Engineer: The starting design is a 65-residue minibinder against a bacterial RNA 2',3'-cyclic phosphodiesterase.

The target sequence is: MRIFIAIELDKEIKKALSKIQDELKTTLVDVKWVEPENIHLTLKFLGEVEENKITKISQILKALSSQSEPFTIALCELGAFPNFKYPQVVWIGVSEGKTEFLKLAELIEDSLAQLKFPKEKRGVSAHFTLGRFRSNKNTDALSEKLNTIQVPRLKQKIKSISLFKSTLTPKGPLYEKISEKSLQGKC

The starting binder is: MDFRNFNKKQQELFKGLSEEEQELGFDLIFEASNGYGLEYLAKFKDAKEFKKYLEKEFKKLDKKQ

In silico complex, binder last:
Amino acid sequence: MRIFIAIELDKEIKKALSKIQDELKTTLVDVKWVEPENIHLTLKFLGEVEENKITKISQILKALSSQSEPFTIALCELGAFPNFKYPQVVWIGVSEGKTEFLKLAELIEDSLAQLKFPKEKRGVSAHFTLGRFRSNKNTDALSEKLNTIQVPRLKQKIKSISLFKSTLTPKGPLYEKISEKSLQGKC
Amino acid sequence: MDFRNFNKKQQELFKGLSEEEQELGFDLIFEASNGYGLEYLAKFKDAKEFKKYLEKEFKKLDKKQ
């Protein structure tokens, strides 16, 4: 089964991101938009994993989450990677909790390396992808729109991390939560 | 589809895929590394292997086409 580790977003934040996607759609960019219910913050993609390893992965996640402190993230600016002329993704960033997120992602990388999961070469980014581009059609209009959209100052306390199974379908990915582990660290 | 950031091998993996199959391939890349997962394509030797992998995803859902 194909597995990843991620942080889920609250319904309020998903609704706000959906409204932002609706505004961006008015530019008629050639984008496959992420379904609001599927927007999440990926900590690590594991790829194809044998079912007999799921219990061990879950035990490792419980151990590291028990030592990791809850933290707050805040939404900030919209952007596009790698640039606005020929973008691949449109995203929204975080202004708070980025350091804590990156530390948690590194801990996951280090802990799962003992199960021979490869470490991410590029590192992880603290961004929520809103959509992926199919072409550069109308990207100038998008660039102008990104400068005018007001991102609401929404915050979410991150209290858990989750393990997901992914199945690709013609209608988009189907995500099923396997387990959720509370962040219970002290500082 | 925008293939500018794809090298020759990565573009060859998508060659001969239907539009629906290309969408599945891009969904996989997006999932693997938030749109920067081009290195994940290196696990596939050729377009035949990549297409076969995507077809397995169809079979798991018992989809009607």

How does it sit?

Analyst: Every structure and binding outcome here is a prediction, with no measured affinity behind it. The binder's second helix lies across the target's strands. Its E23 and D27 form salt bridges with target K32 and R132, and E31 with target R2, while L24 and L28 rest against target L168. The third helix reaches target F45 and R122, the fourth meets the target's T167 to P170 stretch, and the N-terminal loop touches target R134.

Engineer: What does the E23P/G35S/K63G mutant do?

Analyst: It is expected to be a weaker binder than the starting design, and it has no reliable pose. Binder E23 pairs with target K32, R132 and R134, whereas proline has no charge and tends to disrupt a helix. That is a plausible cause, although G35S, near target Q88 and V89, and K63G could contribute.

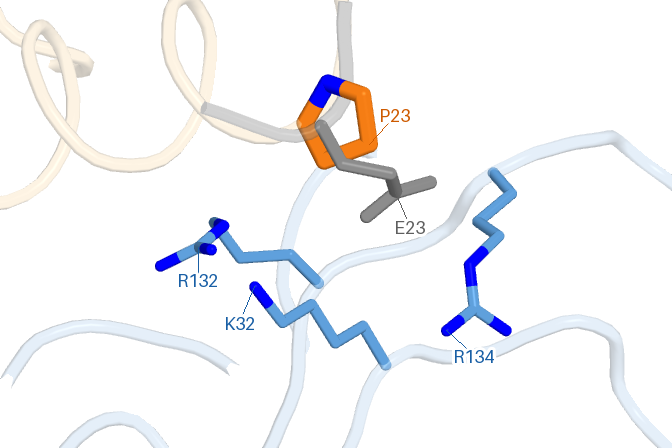
Binder substitution E23P near target K32, R132 and R134, with the old side chain gray, the new one orange and target residues blue. The close-ups each come from a single predicted structure, whose polar contacts are dashed; the discussion ignores those that don't recur across predictions.

Engineer: And E20R/E23P/E39D?

Analyst: That set is computed to be unfavorable, with an uncertain placement. Besides the same proline, it puts a positive charge on the binder beside target P170 and shortens the acid that reaches target R122. Their effects cannot be separated.

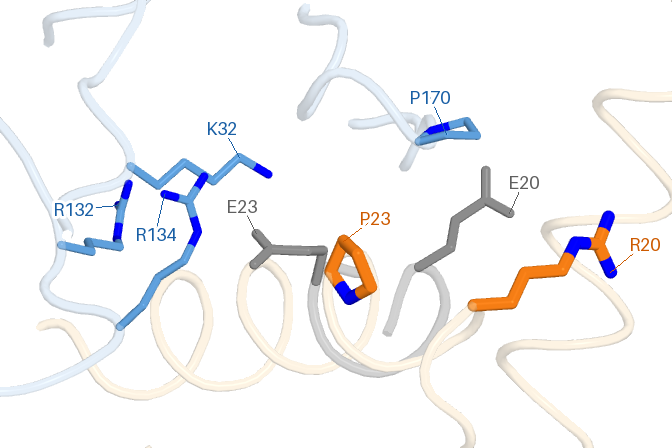
E23P and E20R with target K32, R132, R134 and P170.

Engineer: How does L24R/E39P/L61V fare?

Analyst: This mutant is expected to be a far weaker binder. Binder L24 lies against target L168 and T169, and L61 against T167 and T169. Arginine may suit that nonpolar contact poorly, valine has less reach, and proline removes the acid facing target R122. Without a dependable pose, these remain inferences.

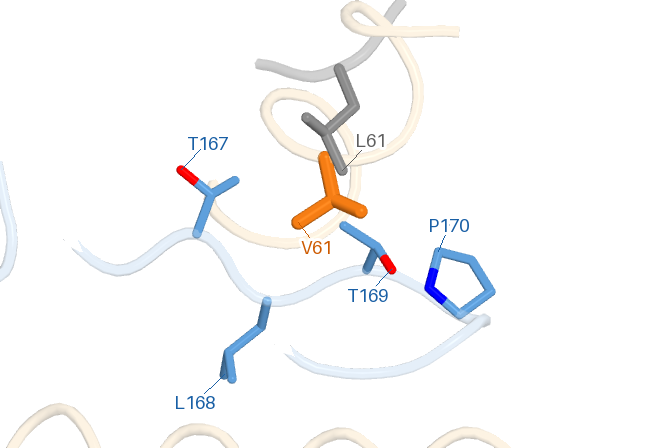
L61V, laid onto the earlier design's pose, beside target T167, L168, T169 and P170.

Engineer: What about D27Y/E39A/K60Y?

Analyst: Together they are computed to be unfavorable, and the binder's position is unclear. Binder D27 pairs with target K32 and R132, and E39 with target R122, so losing those acids probably matters. Binder K60 only grazes target E48 to begin with.

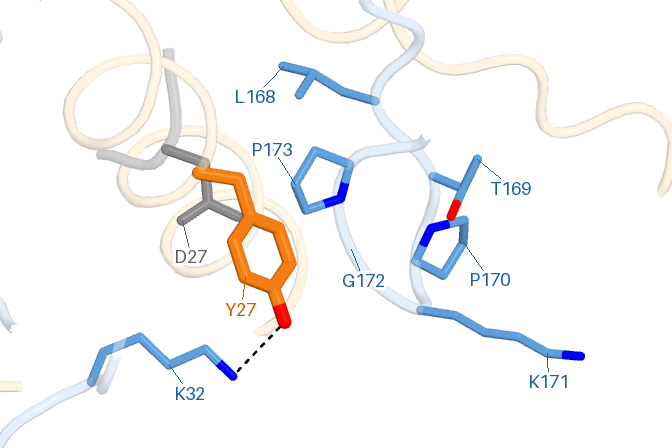
D27Y with target K32 and the stretch from L168 to P173.

Engineer: What happens with E20Q/L28Q/Y40E?

Analyst: A much weaker binder is expected, and no clear pose emerges. Binder L28 sits against target R2 and L168, and Y40 against target F45. Polar replacements plausibly spoil that packing, though the binder also loses a charge near target P170.

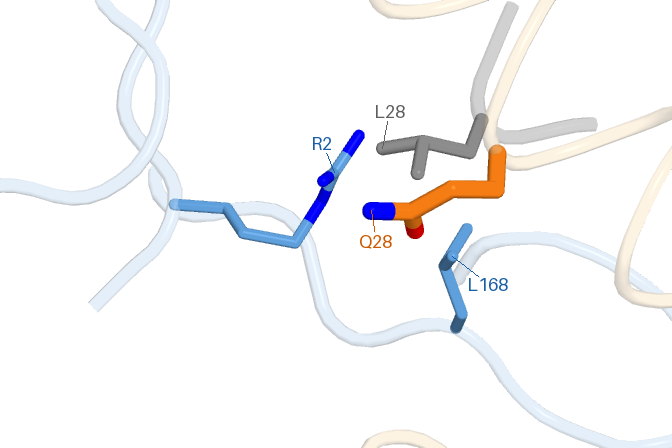
L28Q beside target R2 and L168.

Engineer: And N5D/E20I/E31W?

Analyst: The combination is computed to be strongly unfavorable, with no trustworthy placement. Binder E31 pairs with target R2, hydrogen-bonds to S166 and leans on F45. Tryptophan is uncharged and may be too bulky there. Binder N5, which hydrogen-bonds to target Q88, and E20 change too, so the blame is uncertain.

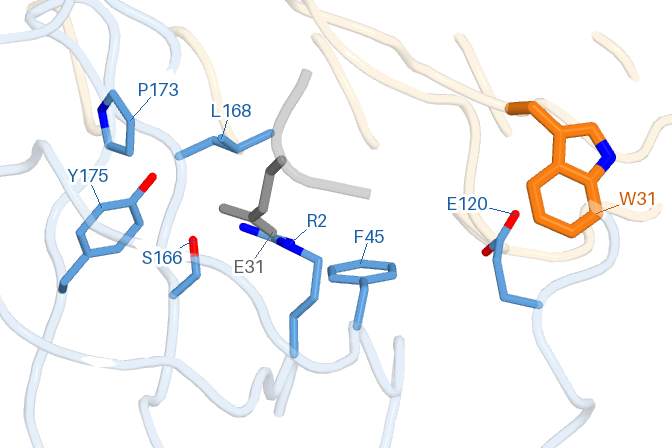
E31W, laid onto the earlier design's pose, among target R2, F45, S166 and Y175.

Engineer: What comes of D2N/L24M/N34D?

Analyst: It is expected to be a stronger binder, and it replaces the start as the best design so far. Binder M24 keeps the leucine's contacts with target L168 and T169 and extends to P170. Binder D34 retains the hydrogen bond to target T129 and adds one to H127. N2 preserves the backbone hydrogen bond to target R134. Elsewhere, binder D27 meets target P173, while R4 leaves target Y86. The longer methionine and the added hydrogen bond may both help, but neither is isolated.

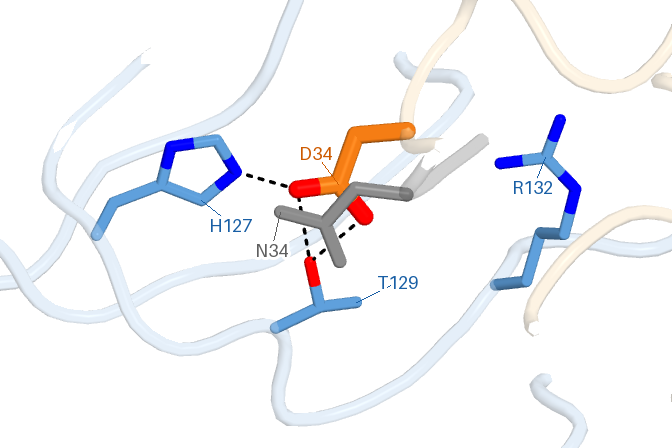
N34D with target H127, T129 and R132.

Engineer: On that background, what does Y40M do?

Analyst: It is computed to be unfavorable. In the best design so far, binder Y40 covers target F45 and G47, while methionine reaches only F45. A broad, flat ring seems to fit this strand surface better than a flexible chain.

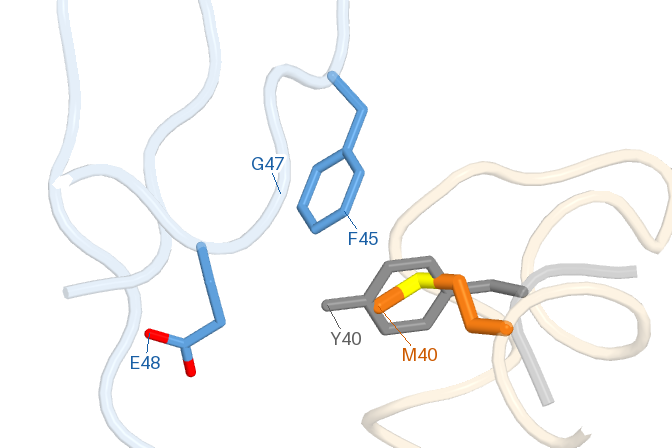
Y40M beside target F45, G47 and E48.

Engineer: And E31D?

Analyst: The mutant is expected to be a weaker binder. Aspartate keeps the contacts with target R2, F45 and S166 and adds a hydrogen bond to Y175, and binder R4 returns to target Y86. However, binder Y53 loses its hydrogen bond to target R2. The shorter acid may disturb the arrangement around that arginine, but the contacts alone do not clearly explain the result.

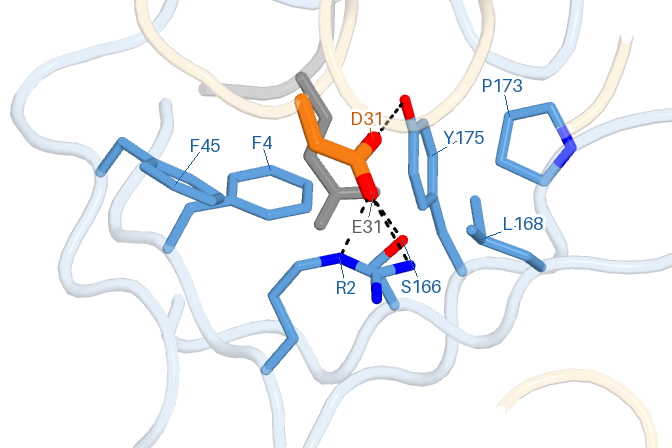
E31D among target R2, F45, S166 and Y175.

Engineer: How about Y36E?

Analyst: This substitution is computed to be favorable and joins the best design so far. The binder's tyrosine simply rests against target R122, whereas glutamate forms a salt bridge with it and touches F81. Charge pairing probably accounts for the gain. Binder R4 also regains target Y86, although E23 loses its salt bridge to target K32 and D34 no longer packs against target H127.

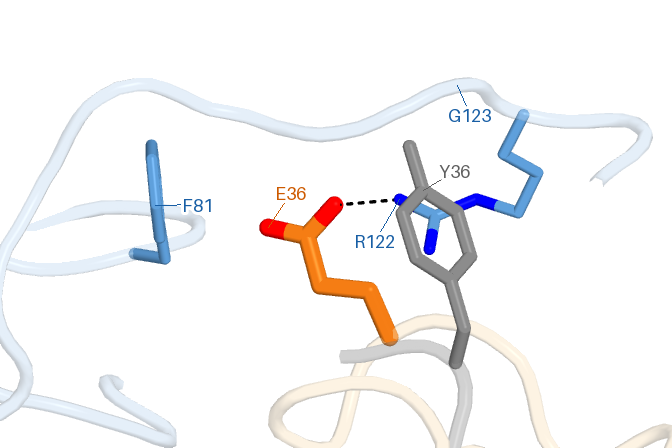
Y36E with target F81, R122 and G123.

Engineer: What is the outcome for N2L/E23Q/E31Y?

Analyst: It is expected to be a far weaker binder, and its pose is unresolved. The binder gives up the charges that pair with target R132 and R134 at position 23 and with target R2 at 31. Those losses are likelier causes than N2L, since that position bonds to target R134 through its backbone.

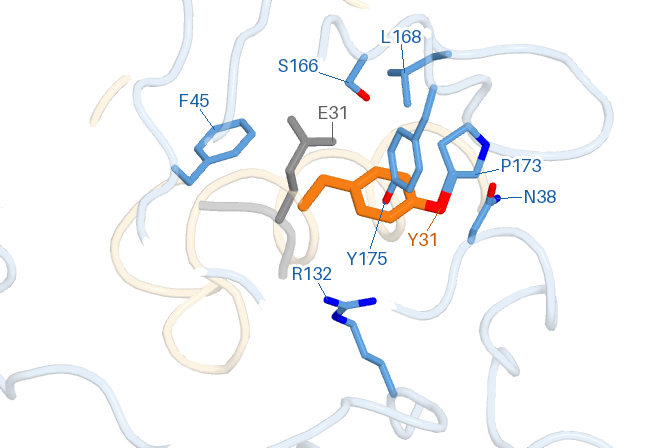
E31Y among target F45, R132, S166 and Y175.

Engineer: And N2I/E31I/E57W?

Analyst: These are computed to be highly unfavorable together, leaving no credible pose. Binder E31 and E57 both form salt bridges with target R2, and E57 also hydrogen-bonds to the backbone of target L168. Hydrophobic replacements would leave that arginine without its acidic partners, which may outweigh any relief of the repulsion between binder E57 and target E48.

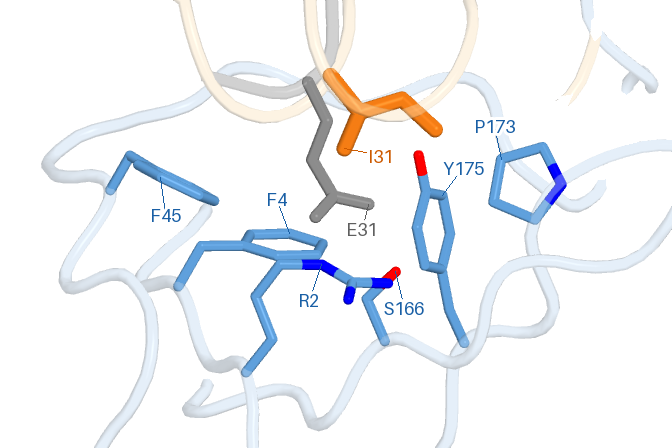
E31I, laid onto the earlier design's pose, near target R2, F4, F45 and S166.

Engineer: What does S33P do?

Analyst: A much weaker binder is expected. Binder S33 has no persistent target contact, and proline picks up one with target E120. But binder E23 and D27 both lose their salt bridges to target R132, and E23 trades its backbone hydrogen bond there for bonds to target K32. Binder F26 gains contact with target R134. Proline may constrain the loop and shift the preceding helix.

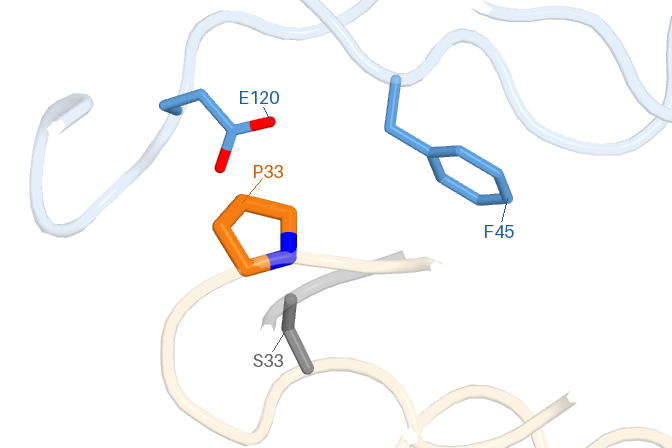
S33P near target F45 and E120.

Engineer: What about L28F?

Analyst: It is computed to be strongly unfavorable, and the binder has no well-defined placement. Binder L28 fits against target R2 and L168. Phenylalanine is also hydrophobic, so its larger, rigid shape is the likely problem. Together with the mutant carrying L28Q, this suggests that both size and polarity matter here.

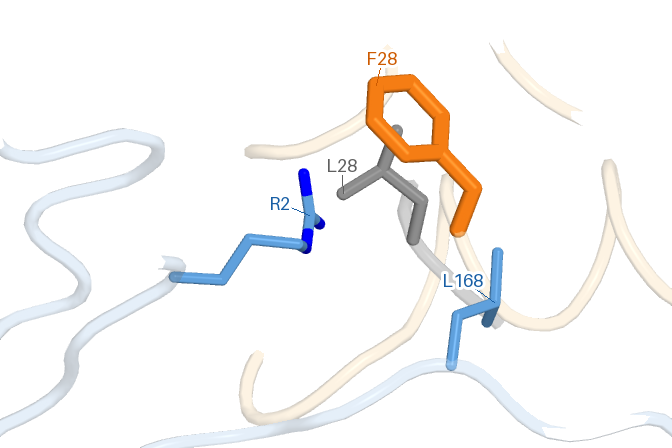
L28F beside target R2 and L168.

Engineer: How does F30Y/L61G/K64L turn out?

Analyst: This mutant is expected to be a stronger binder and becomes the best design so far. Binder Y30 stays against target V89 and R132 and hydrogen-bonds to the backbone of Q88. G61 gives up most of its contact with target T167 and T169. Binder L64 exchanges a salt bridge to target E176 for packing against T167, L174 and E176. Binder Q65 also reaches target L174 and E39 pairs with target R122 again, while K60 leaves target T167. The new hydrogen bond or the repacked helix end could be responsible.

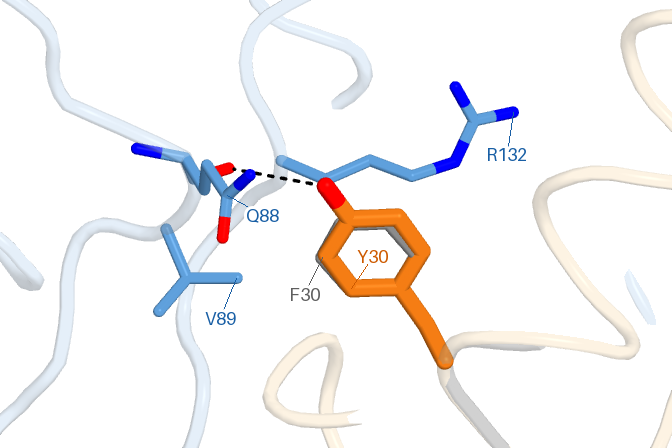
F30Y with target Q88, V89 and R132.

Engineer: And E39A by itself?

Analyst: The substitution is computed to be very unfavorable. Alanine loses the salt bridge to target R122 and makes no lasting contact. Farther away, binder E23 and F26 lose their hold on target R132, although E23 regains target K32. The acid at 39 may therefore help position the whole binder, which fits the earlier mutants that alter it.

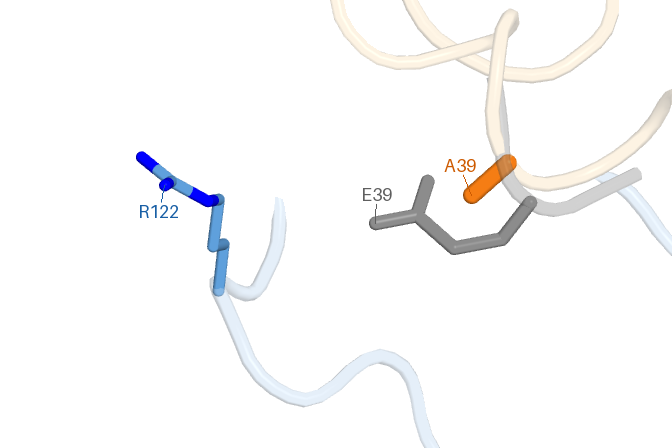
E39A beside target R122.

Engineer: What does E20D/Y30Q/F58M give?

Analyst: It is expected to be a stronger binder than the best design so far, so all three substitutions are kept. Binder D20 and M58 touch target P170, as their predecessors do. Binder Q30 gives up the ring's contacts with target Q88, V89 and R132 and hydrogen-bonds to T129 instead. That polar partner may suit it, but the contacts do not show which substitution produces the gain.

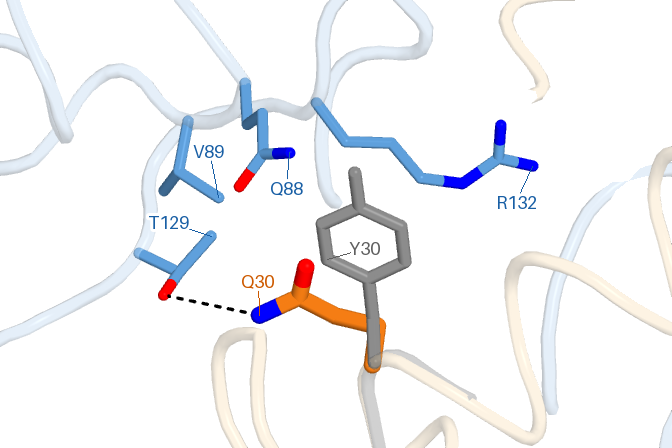
Y30Q among target Q88, V89, T129 and R132.

Engineer: Which design is best overall?

Analyst: That one, which carries D2N/E20D/L24M/F30Q/N34D/Y36E/F58M/L61G/K64L relative to the start. It is expected to be a far stronger binder than the starting design, and its interface is predicted with confidence.

Its sequence is: MNFRNFNKKQQELFKGLSEDEQEMGFDLIQEASDGEGLEYLAKFKDAKEFKKYLEKEMKKGDKLQ

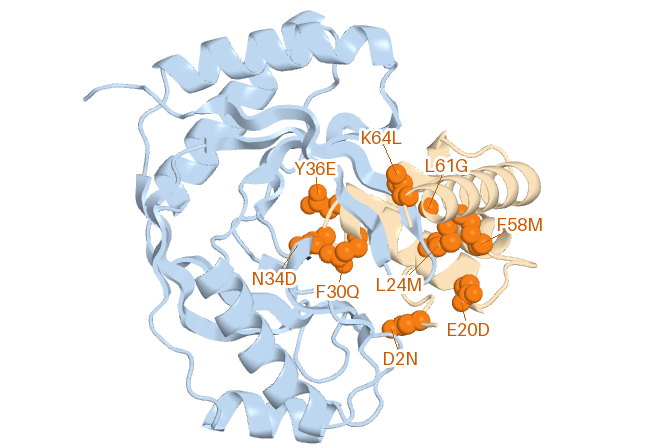
The whole final complex, with the target pale blue, the binder pale orange and the side chains that differ from the start as orange spheres.

Engineer: So what does this target want from a binder?

Analyst: The predictions favor acids facing its basic residues: binder E23 and D27 around target R132, E31 and E57 at target R2, and E36 and E39 near target R122. Single substitutions support glutamate at 31, 36 and 39, and at 31 even aspartate falls short. The case for 23, 27 and 57 rests on contacts and combined changes.

Between those charges, the predictions favor well-fitted packing, with binder L28 against target L168 and the Y40 ring over target F45 and G47. Other features succeed only in combinations: binder M24 and M58 at target P170, L64 at target L174, and polar Q30 and D34 at target T129.

The changes to avoid are removing those acids, enlarging binder L28, putting charged or polar side chains into the packing positions, and introducing proline in the interface helices or the loop at 33. An extra local contact is not expected to make a stronger binder if it disturbs the network around target R2 or R132.